# Nanobody mutations against a biotin/lipoyl-binding carrier protein

The target is a biotin/lipoyl-binding carrier protein from Acetobacteraceae.

Target sequence: MAEIRVKAEIAGSVWKILVQPGEAVAAEDSLMLLESMKMEIPVVAPRAGTVLEWRVAEGEAVAEGDVVVVLRA

Starting nanobody, numbered sequentially along the chain: QVQLQESGGGLVQAGGSLRLSCAASGRGFVIIAMGWFRQAPGKEREFVAAINMYITKIKYVDSVKGRFTISRDNSKNTVYLEMNSLKPEDTAVYYCGALLDPTLDYEDENGYDYWGQGTQVTVSS

Modelled complex:
């Protein structure tokens, strides 16, 4: 089973985590909302999978390239 | 806070169809799911259907499966309930609720923090 490390594509803060570990998601489903420069930017699943674990918490600052969540495909 | 406005209720003959809408407005909150509940006179509010606003997840109560379809339009922050093959037992006030906590059960009315005023659906025989 493949693990997918989903990364932040821009620096910002974690505004809202939308799914919990164990949740099944489809490709392009929004997993969290990132706030950057007063914009809400969704971080999406690159393909279908199950949420394994979050690597960040709401309110946390993240840098571009940080792993935010791990999925199992 | 979150404001919810239902519309689309009315009187219809058995076998007919209605489409309910629920528009959400407000700021500073993320709505995880929106649900439809209904309450007939003298009965408790019961779950009908819910849809997640961000992922592909929909739930229905068994008695409406195959007859009702829930959908969403995120550009309008609105959900719809298409009600087909209506029966007299579907007669109720239909309420839209907003669920803000992704850990809570969609079928449990106590997980919903905000409610609309309700829209009456009456199905005559």
């Amino acid at each position: 089973m493949a693990e997918i490390r989903v990364k932040a594509e821009i620096a910002g803060s974690v505004w809202k985590i939308l799914v919990q570990p164990g949740e099944a998601v489809a490709a392009e489903d929004s997993l969290m909302l990132l706030e950057s420069m007063k914009m809400e930017i969704p971080v999406v699943a690159p393909r279908a999978g199950t949420v394994l674990e979050w690597r960040v918490a709401e309110g946390e600052a993240v840098a571009e390239g940080d792993v935010v969540v791990v999925l199992r495909a | 806070q979150v404001q919810l406005q239902e519309s689309g209720g009315g009187l219809v003959q058995a076998g007919g169809s209605l489409r309910l809408s629920c528009a959400a407005s407000g700021r500073g909150f993320v709505i995880i799911a929106m649900g439809w509940f209904r309450q007939a006179p003298g009965k408790e509010r019961e779950f009908v259907a819910a849809i997640n606003m961000y992922i592909t997840k929909i739930k229905y109560v068994d008695s409406v499966k195959g007859r009702f379809t829930i959908s969403r339009d995120n550009s309008k922050n609105t959900v719809y309930l298409e009600m087909n093959s209506l029966k007299p037992e579907d007669t109720a006030v239909y309420y839209c609720g907003a669920l803000l906590d992704p850990t809570l059960d969609y079928e449990d009315e106590n997980g919903y923090d905000y409610w609309g005023q309700g829209t009456q659906v009456t199905v005559s025989s």

All structures and binding effects here are computed rather than measured, so they may be mistaken.

1. How would T56I in the nanobody change the interaction with the target? It is predicted to weaken it greatly. T56, in CDR2, hydrogen-bonds to target D29 through both its backbone and its side chain. Isoleucine lacks the hydroxyl needed for the side-chain bond, which may explain why the variant has no reliable docked position. The starting design remains the parent sequence.

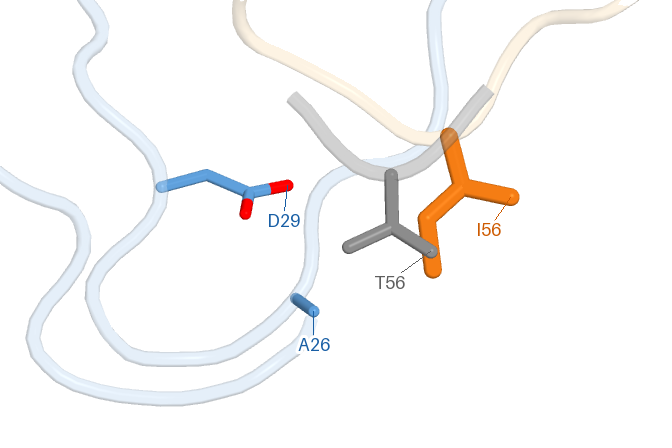
T56I near target A26 and D29, with the old side chain gray, the new one orange and target residues blue. Here and below, any dashes link polar atoms that lie close in one sampled model; the text counts only contacts that most of the models share.

2. Should Y54W be considered a gain-of-binding variant? Yes, a large gain is predicted. Y54, in CDR2, rests against target L18, S30 and L33, with a backbone-to-backbone hydrogen bond to S30. Tryptophan keeps all of these contacts, and its broader ring probably covers the two leucines more fully. This variant becomes the parent sequence.

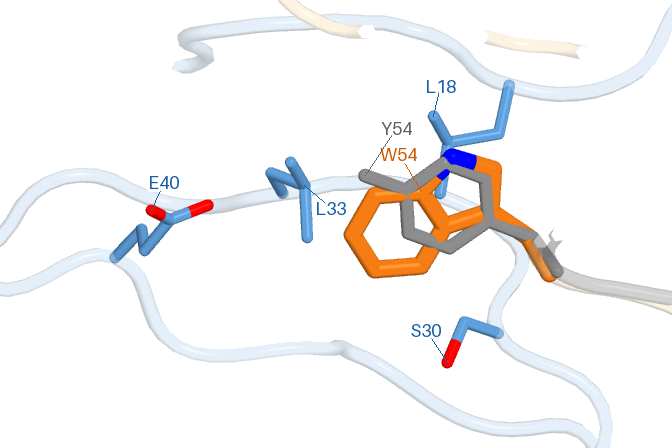
Y54W with target L18, S30, L33 and E40.

3. Does the nanobody bind the target better with T56I now that it carries W54? No, it is predicted to bind far worse. The hydroxyl that bonds to target D29 is again removed, and again the complex cannot be modelled with confidence. The larger ring at 54 apparently does not compensate.

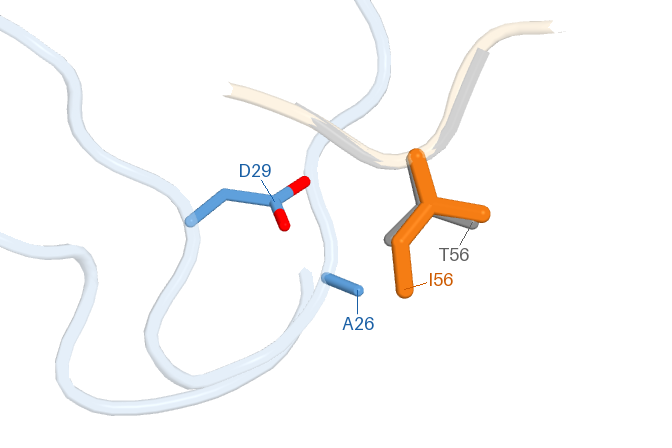
T56I overlaid on the parent's pose, near target A26 and D29.

4. How would V30I+L100W+P102M change the interaction? It likely wouldn't change it, according to the prediction. In CDR1, I30 touches target W15, K16 and L33 just as valine does. In CDR3, L100 only grazes target K16 and W100 makes no lasting contact, while M102 turns proline's light touch into packing along target I17, L18, V19 and Q20. However, the nanobody's I32 loses target L18 and its T103 loses target Q20. Gains and losses may cancel, and the parent sequence is kept.

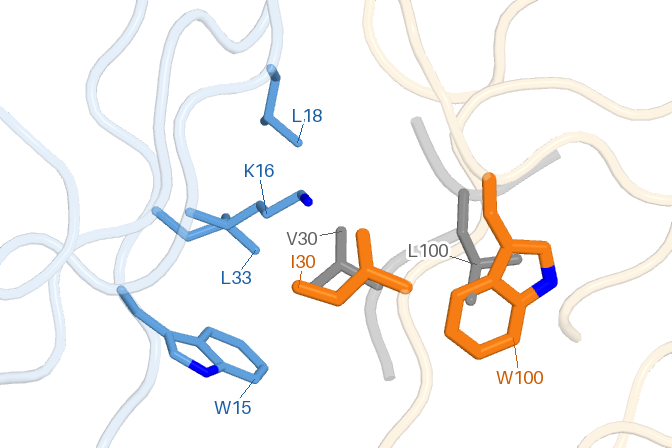
V30I and L100W with target W15, K16, L18 and L33.

5. Should I32M be considered a gain-of-binding variant? No, it is predicted to lose binding. This CDR1 position packs against target L18 with either side chain, so the contacts alone do not explain the loss. Branched isoleucine may fit more snugly than the longer, more flexible methionine.

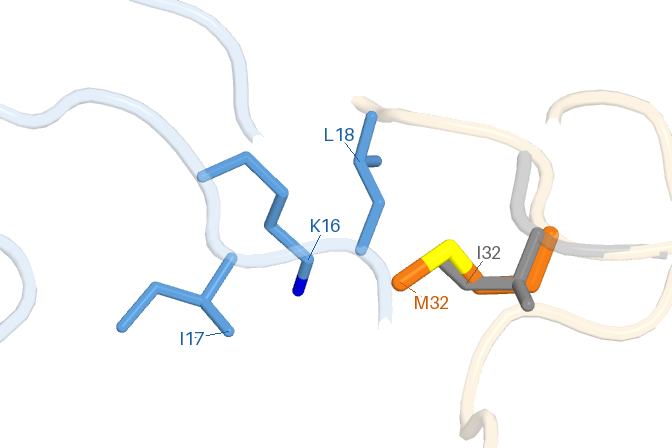
I32M with target K16, I17 and L18.

6. Does the nanobody bind better with W54Y+T56I+D101E? Yes, predicted binding is better, and all three mutations enter the parent sequence. Y54 keeps tryptophan's contacts, and I56 retains only the backbone hydrogen bond to target D29. In CDR3, D101 has no stable partner, whereas the longer E101 forms a salt bridge with target K16, despite lying near the like charge of target E58. The nanobody's P102 gains packing on target L18 and V19, and its L104 replaces T103 against target Q20.

This variant differs from that of trial 1 only by D101E, so glutamate accounts for the predicted rescue, probably by anchoring CDR3. Nothing here shows that the other two mutations help.

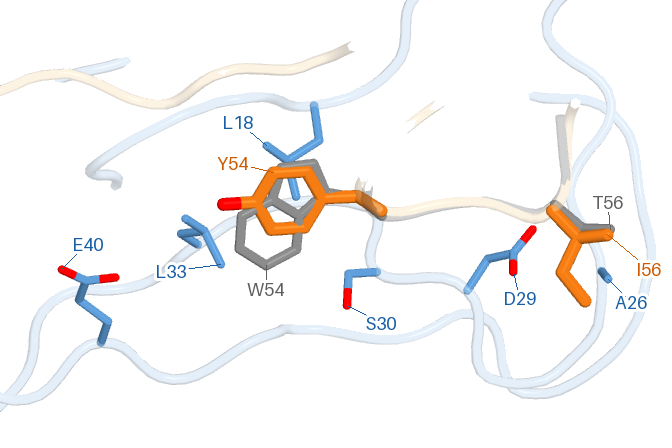
W54Y and T56I with target L18, A26, D29, S30, L33 and E40.

7. How would P102Y change the interaction? It is predicted to weaken it. P102 lies against target L18, V19 and Q20. Tyrosine keeps V19 and Q20 and reaches target E23 with a hydrogen bond, but gives up L18. The nanobody's K57 gains packing on E23, while its I32 loses L18 and its L104 loses Q20. The new polar contact seems a poor trade for covering the target's hydrophobic L18.

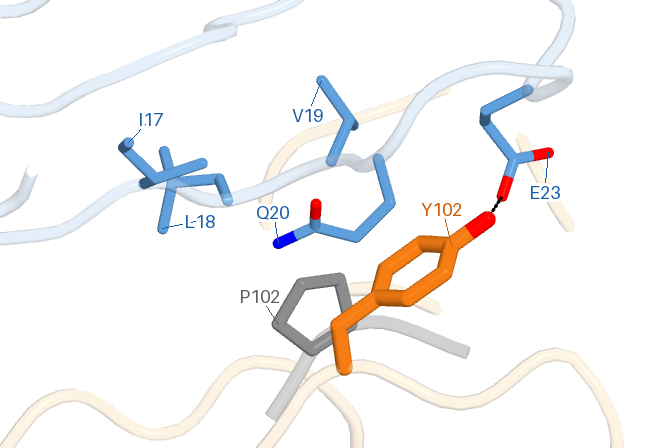
P102Y with target I17, L18, V19, Q20 and E23.

8. Should V30I+Y54F+I56P be considered a gain-of-binding variant? No, a large loss is predicted, with no dependable binding geometry. In the parent sequence, V30 and Y54 share target L33, and I56 bonds to target D29 through its backbone. Proline has no amide hydrogen and restricts the backbone, making it a plausible cause, but the three effects cannot be separated.

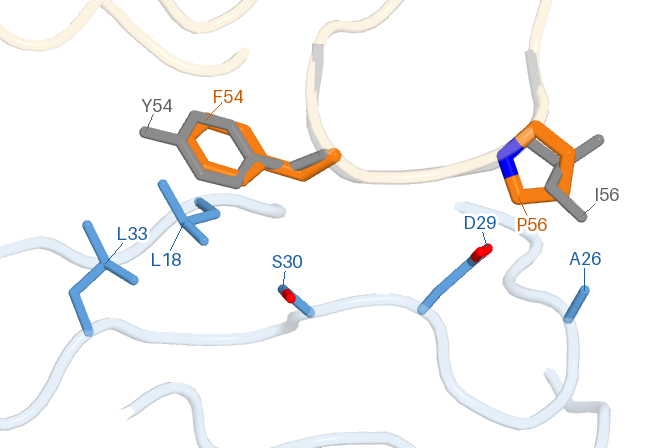
Y54F and I56P overlaid on the parent's pose, with target L18, A26, D29, S30 and L33.

9. Does the nanobody bind better with I32A? No, it is expected to bind far worse. I32 packs against target K16 and L18 in the parent sequence, and the alanine variant finds no convincing placement. A lone methyl group probably leaves a gap beside L18.

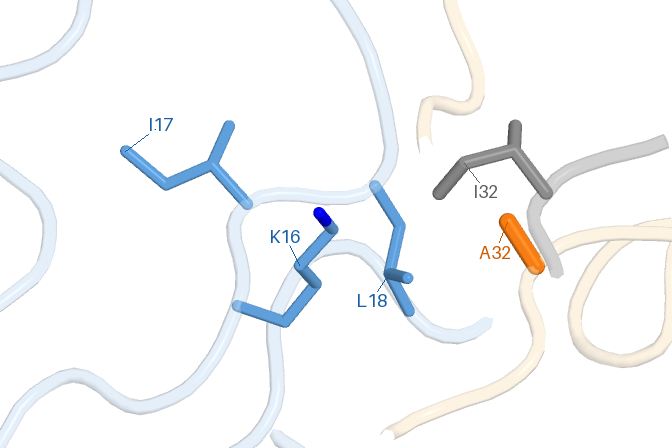
I32A with target K16, I17 and L18.

10. How would I55L+P102T+T103V change the interaction? It would weaken it sharply in the prediction. I55, in CDR2, sits against target V19, E23 and D29, P102 covers target L18 to Q20, and T103 only brushes target Q20 and E23. The variant's placement is uncertain. Reshaping both loops where they meet V19 may spoil the fit, though no single mutation can be blamed.

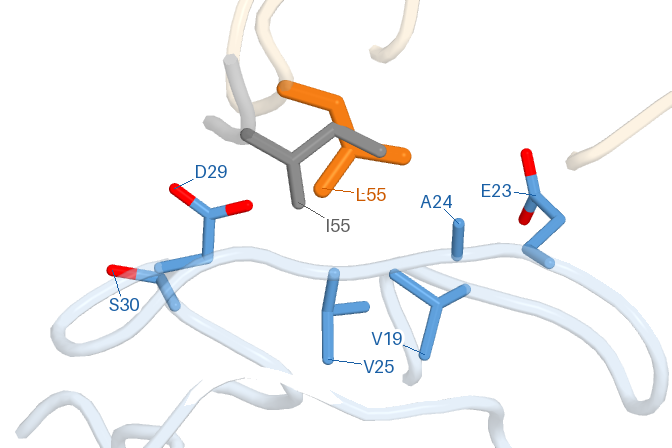
I55L with target V19, E23, A24, V25, D29 and S30.

11. Should L99I be considered a gain-of-binding variant? Yes, it is predicted to gain binding, and it joins the parent sequence. Neither residue at this CDR3 position makes steady contact with the target, so the contacts offer no explanation. Isoleucine branches closer to the backbone and might steady the loop that presents the nanobody's E101 and P102.

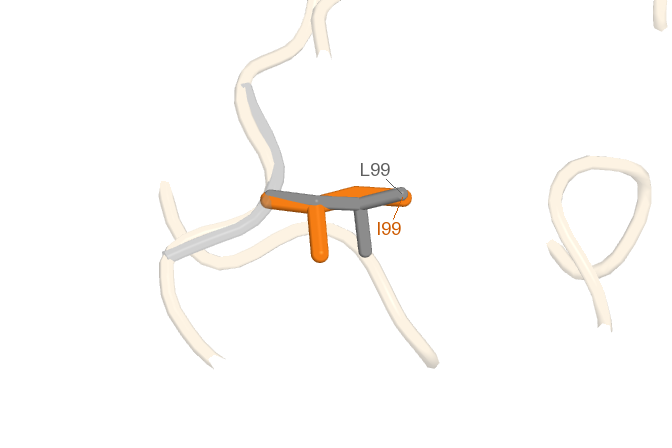
Close-up of L99I, with no target residue near enough to be drawn.

12. Does the nanobody bind better with I32K+Y54H+I55Y? No, predicted binding is far worse, and no trustworthy complex emerges. I32 and Y54 both cover target L18, while I55 lies against target V19, E23 and D29. Lysine brings charge to a hydrophobic patch, histidine offers a smaller, more polar ring, and tyrosine adds bulk. Any of these could contribute.

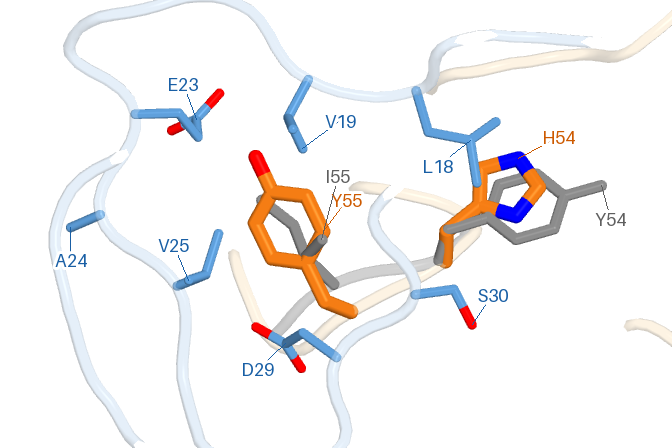
I55Y and Y54H overlaid on the parent's pose, with target L18, V19, E23, D29 and S30.

13. How would Y54F+L100P+P102E change the interaction? It is predicted to weaken it severely, leaving the binding position unresolved. Phenylalanine removes the hydroxyl from the ring that rests on target L18, S30 and L33. Proline could disrupt the backbone hydrogen bond from position 100 to target K16, and E102 puts a charge where proline meets target L18 and V19. The CDR3 changes look more disruptive, but none is isolated.

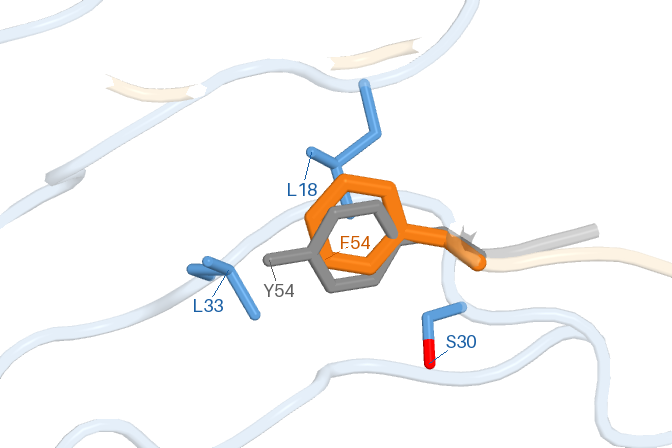
Y54F overlaid on the parent's pose, with target L18, S30 and L33.

14. Should I56F+T103A+L104Q be considered a gain-of-binding variant? No, the computed loss is large. F56 preserves the backbone hydrogen bond to target D29, and A103 gives up only a faint contact with target E23. L104 packs against target G22 and E23, whereas glutamine merely skims target Q20. That lost packing is the most visible change, although the other mutations may share responsibility.

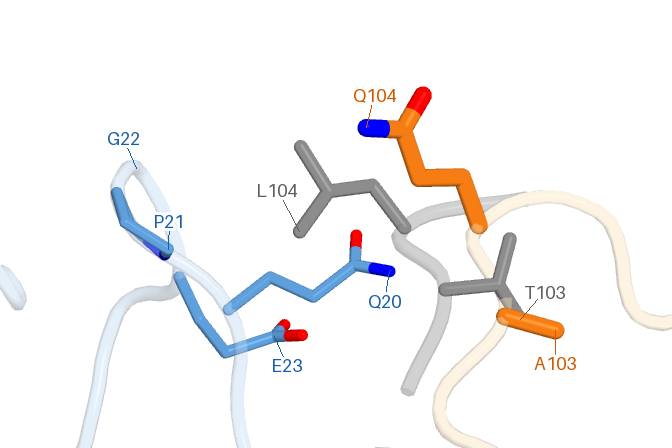
L104Q and T103A with target Q20, P21, G22 and E23.

15. Does the nanobody bind better with I32F? No, it is predicted to bind far worse, with no well-defined complex. Phenylalanine is hydrophobic, but its rigid ring may not fit where isoleucine meets target L18. Together with the alanine and methionine results, this suggests that shape matters here as well as hydrophobicity.

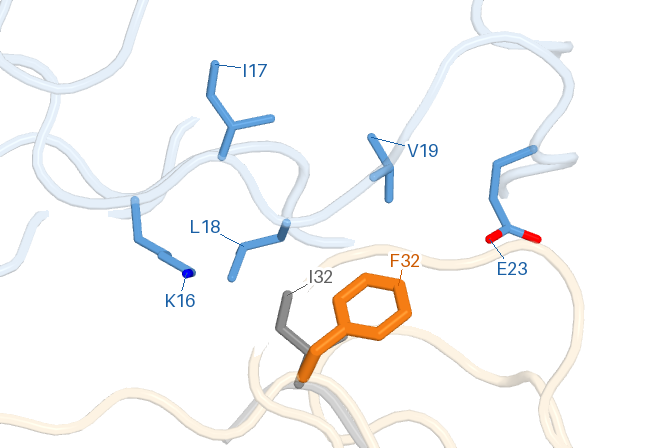
I32F overlaid on the parent's pose, with target K16, I17, L18, V19 and E23.

16. How would L100R change the interaction? It is expected to weaken it. The backbone hydrogen bond to target K16 survives, so the contacts leave the loss unexplained. Arginine gains no target partner, and may support the shape of CDR3 less well than leucine.

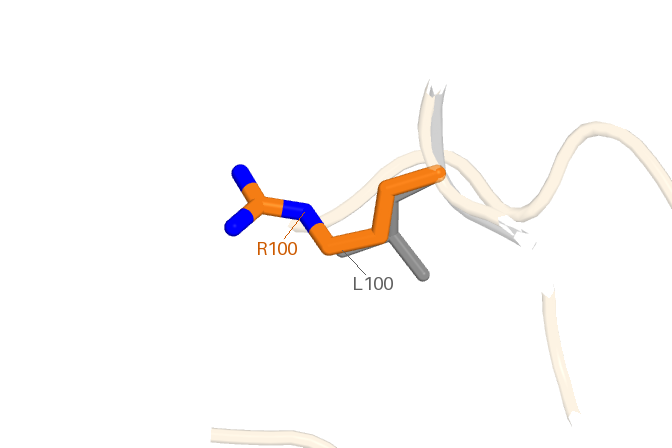
Close-up of L100R, with no target residue near enough to be drawn.

17. Should K57Q+L100K+L104M be considered a gain-of-binding variant? No, it is predicted to lose much of its binding and cannot be placed reliably. Neutral glutamine cannot reproduce the salt bridge between K57, in CDR2, and target E23. The other mutations alter the residue whose backbone bonds to target K16 and the leucine lying on target G22 and E23. The missing charge pair is a reasonable but unproven cause.

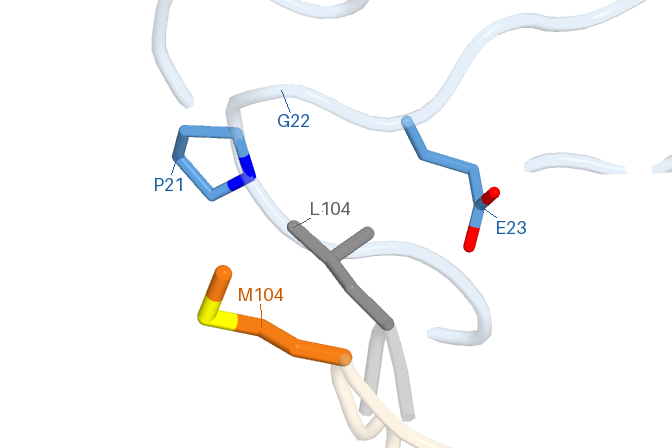
L104M overlaid on the parent's pose, with target P21, G22 and E23.

18. Does the nanobody bind better with P102T? No, predicted binding is far worse. Threonine keeps proline's packing on target L18, V19 and Q20 and adds a hydrogen bond to Q20, but the nanobody's L104 loses target G22. That seems a small change for so large a drop. Proline's ring may hold CDR3 in a useful shape, which would also fit the tyrosine result, and this mutation could account for much of the loss in trial 10.

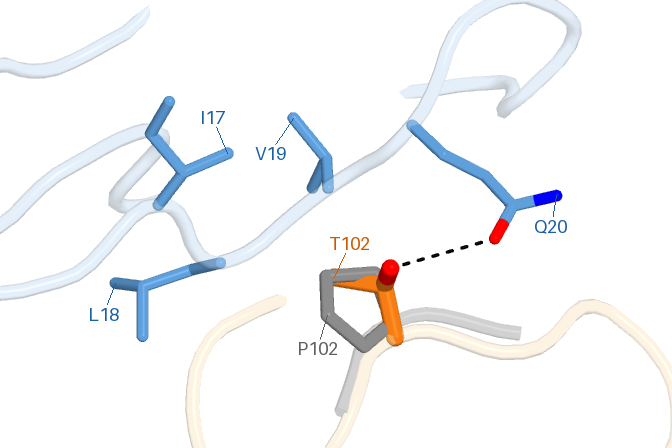
P102T with target I17, L18, V19 and Q20.

19. How would L100W change the interaction? It is predicted to weaken it. Like arginine, tryptophan keeps the backbone hydrogen bond to target K16 and adds no contact. The cause is not visible at the interface, though leucine may simply fit the loop better than either larger residue. The parent sequence is unchanged.

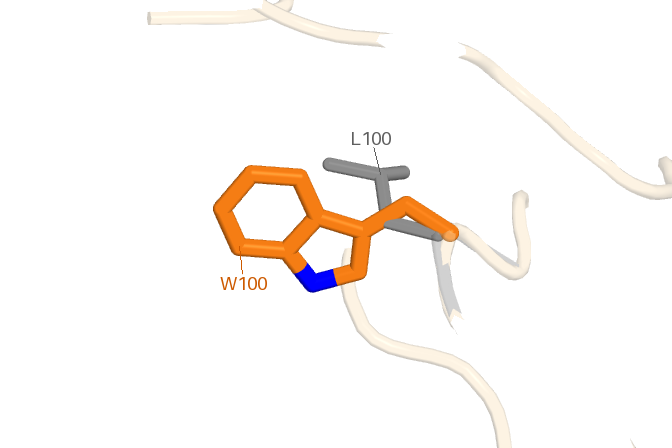
Close-up of L100W, with no target residue near enough to be drawn.

The best design overall comes from trial 11 and differs from the start by T56I+L99I+D101E. It is predicted to bind far better than the starting nanobody, with a confidently modelled interface.

Final sequence: QVQLQESGGGLVQAGGSLRLSCAASGRGFVIIAMGWFRQAPGKEREFVAAINMYIIKIKYVDSVKGRFTISRDNSKNTVYLEMNSLKPEDTAVYYCGAILEPTLDYEDENGYDYWGQGTQVTVSS

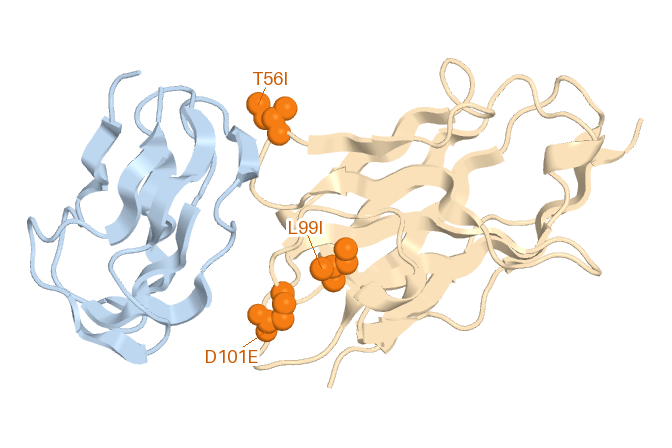
The whole final complex, with the target pale blue, the nanobody pale orange and the side chains that differ from the start as orange spheres.

The predictions favor a binder that covers the target's hydrophobic L18, V19 and L33 with closely fitting side chains. On the nanobody, that means isoleucine at 32, proline at 102 and an aromatic ring at 54. Tryptophan outperforms tyrosine at 54 in the starting design but is untested alongside E101. V30, I55 and L104 extend the packing, although they are only changed in combination with other residues.

Around this patch, the models favor glutamate at 101 to reach target K16, and they retain K57 opposite target E23 and backbone hydrogen bonds from positions 54, 56 and 100 to target S30, D29 and K16, respectively. Within CDR3, they prefer isoleucine at 99 and leucine at 100, perhaps for loop shape.

The predictions argue against shrinking or enlarging I32, putting arginine or tryptophan at 100, and trading P102 for tyrosine or threonine, even when a new hydrogen bond results. They also disfavor replacing T56 with isoleucine unless E101 is present.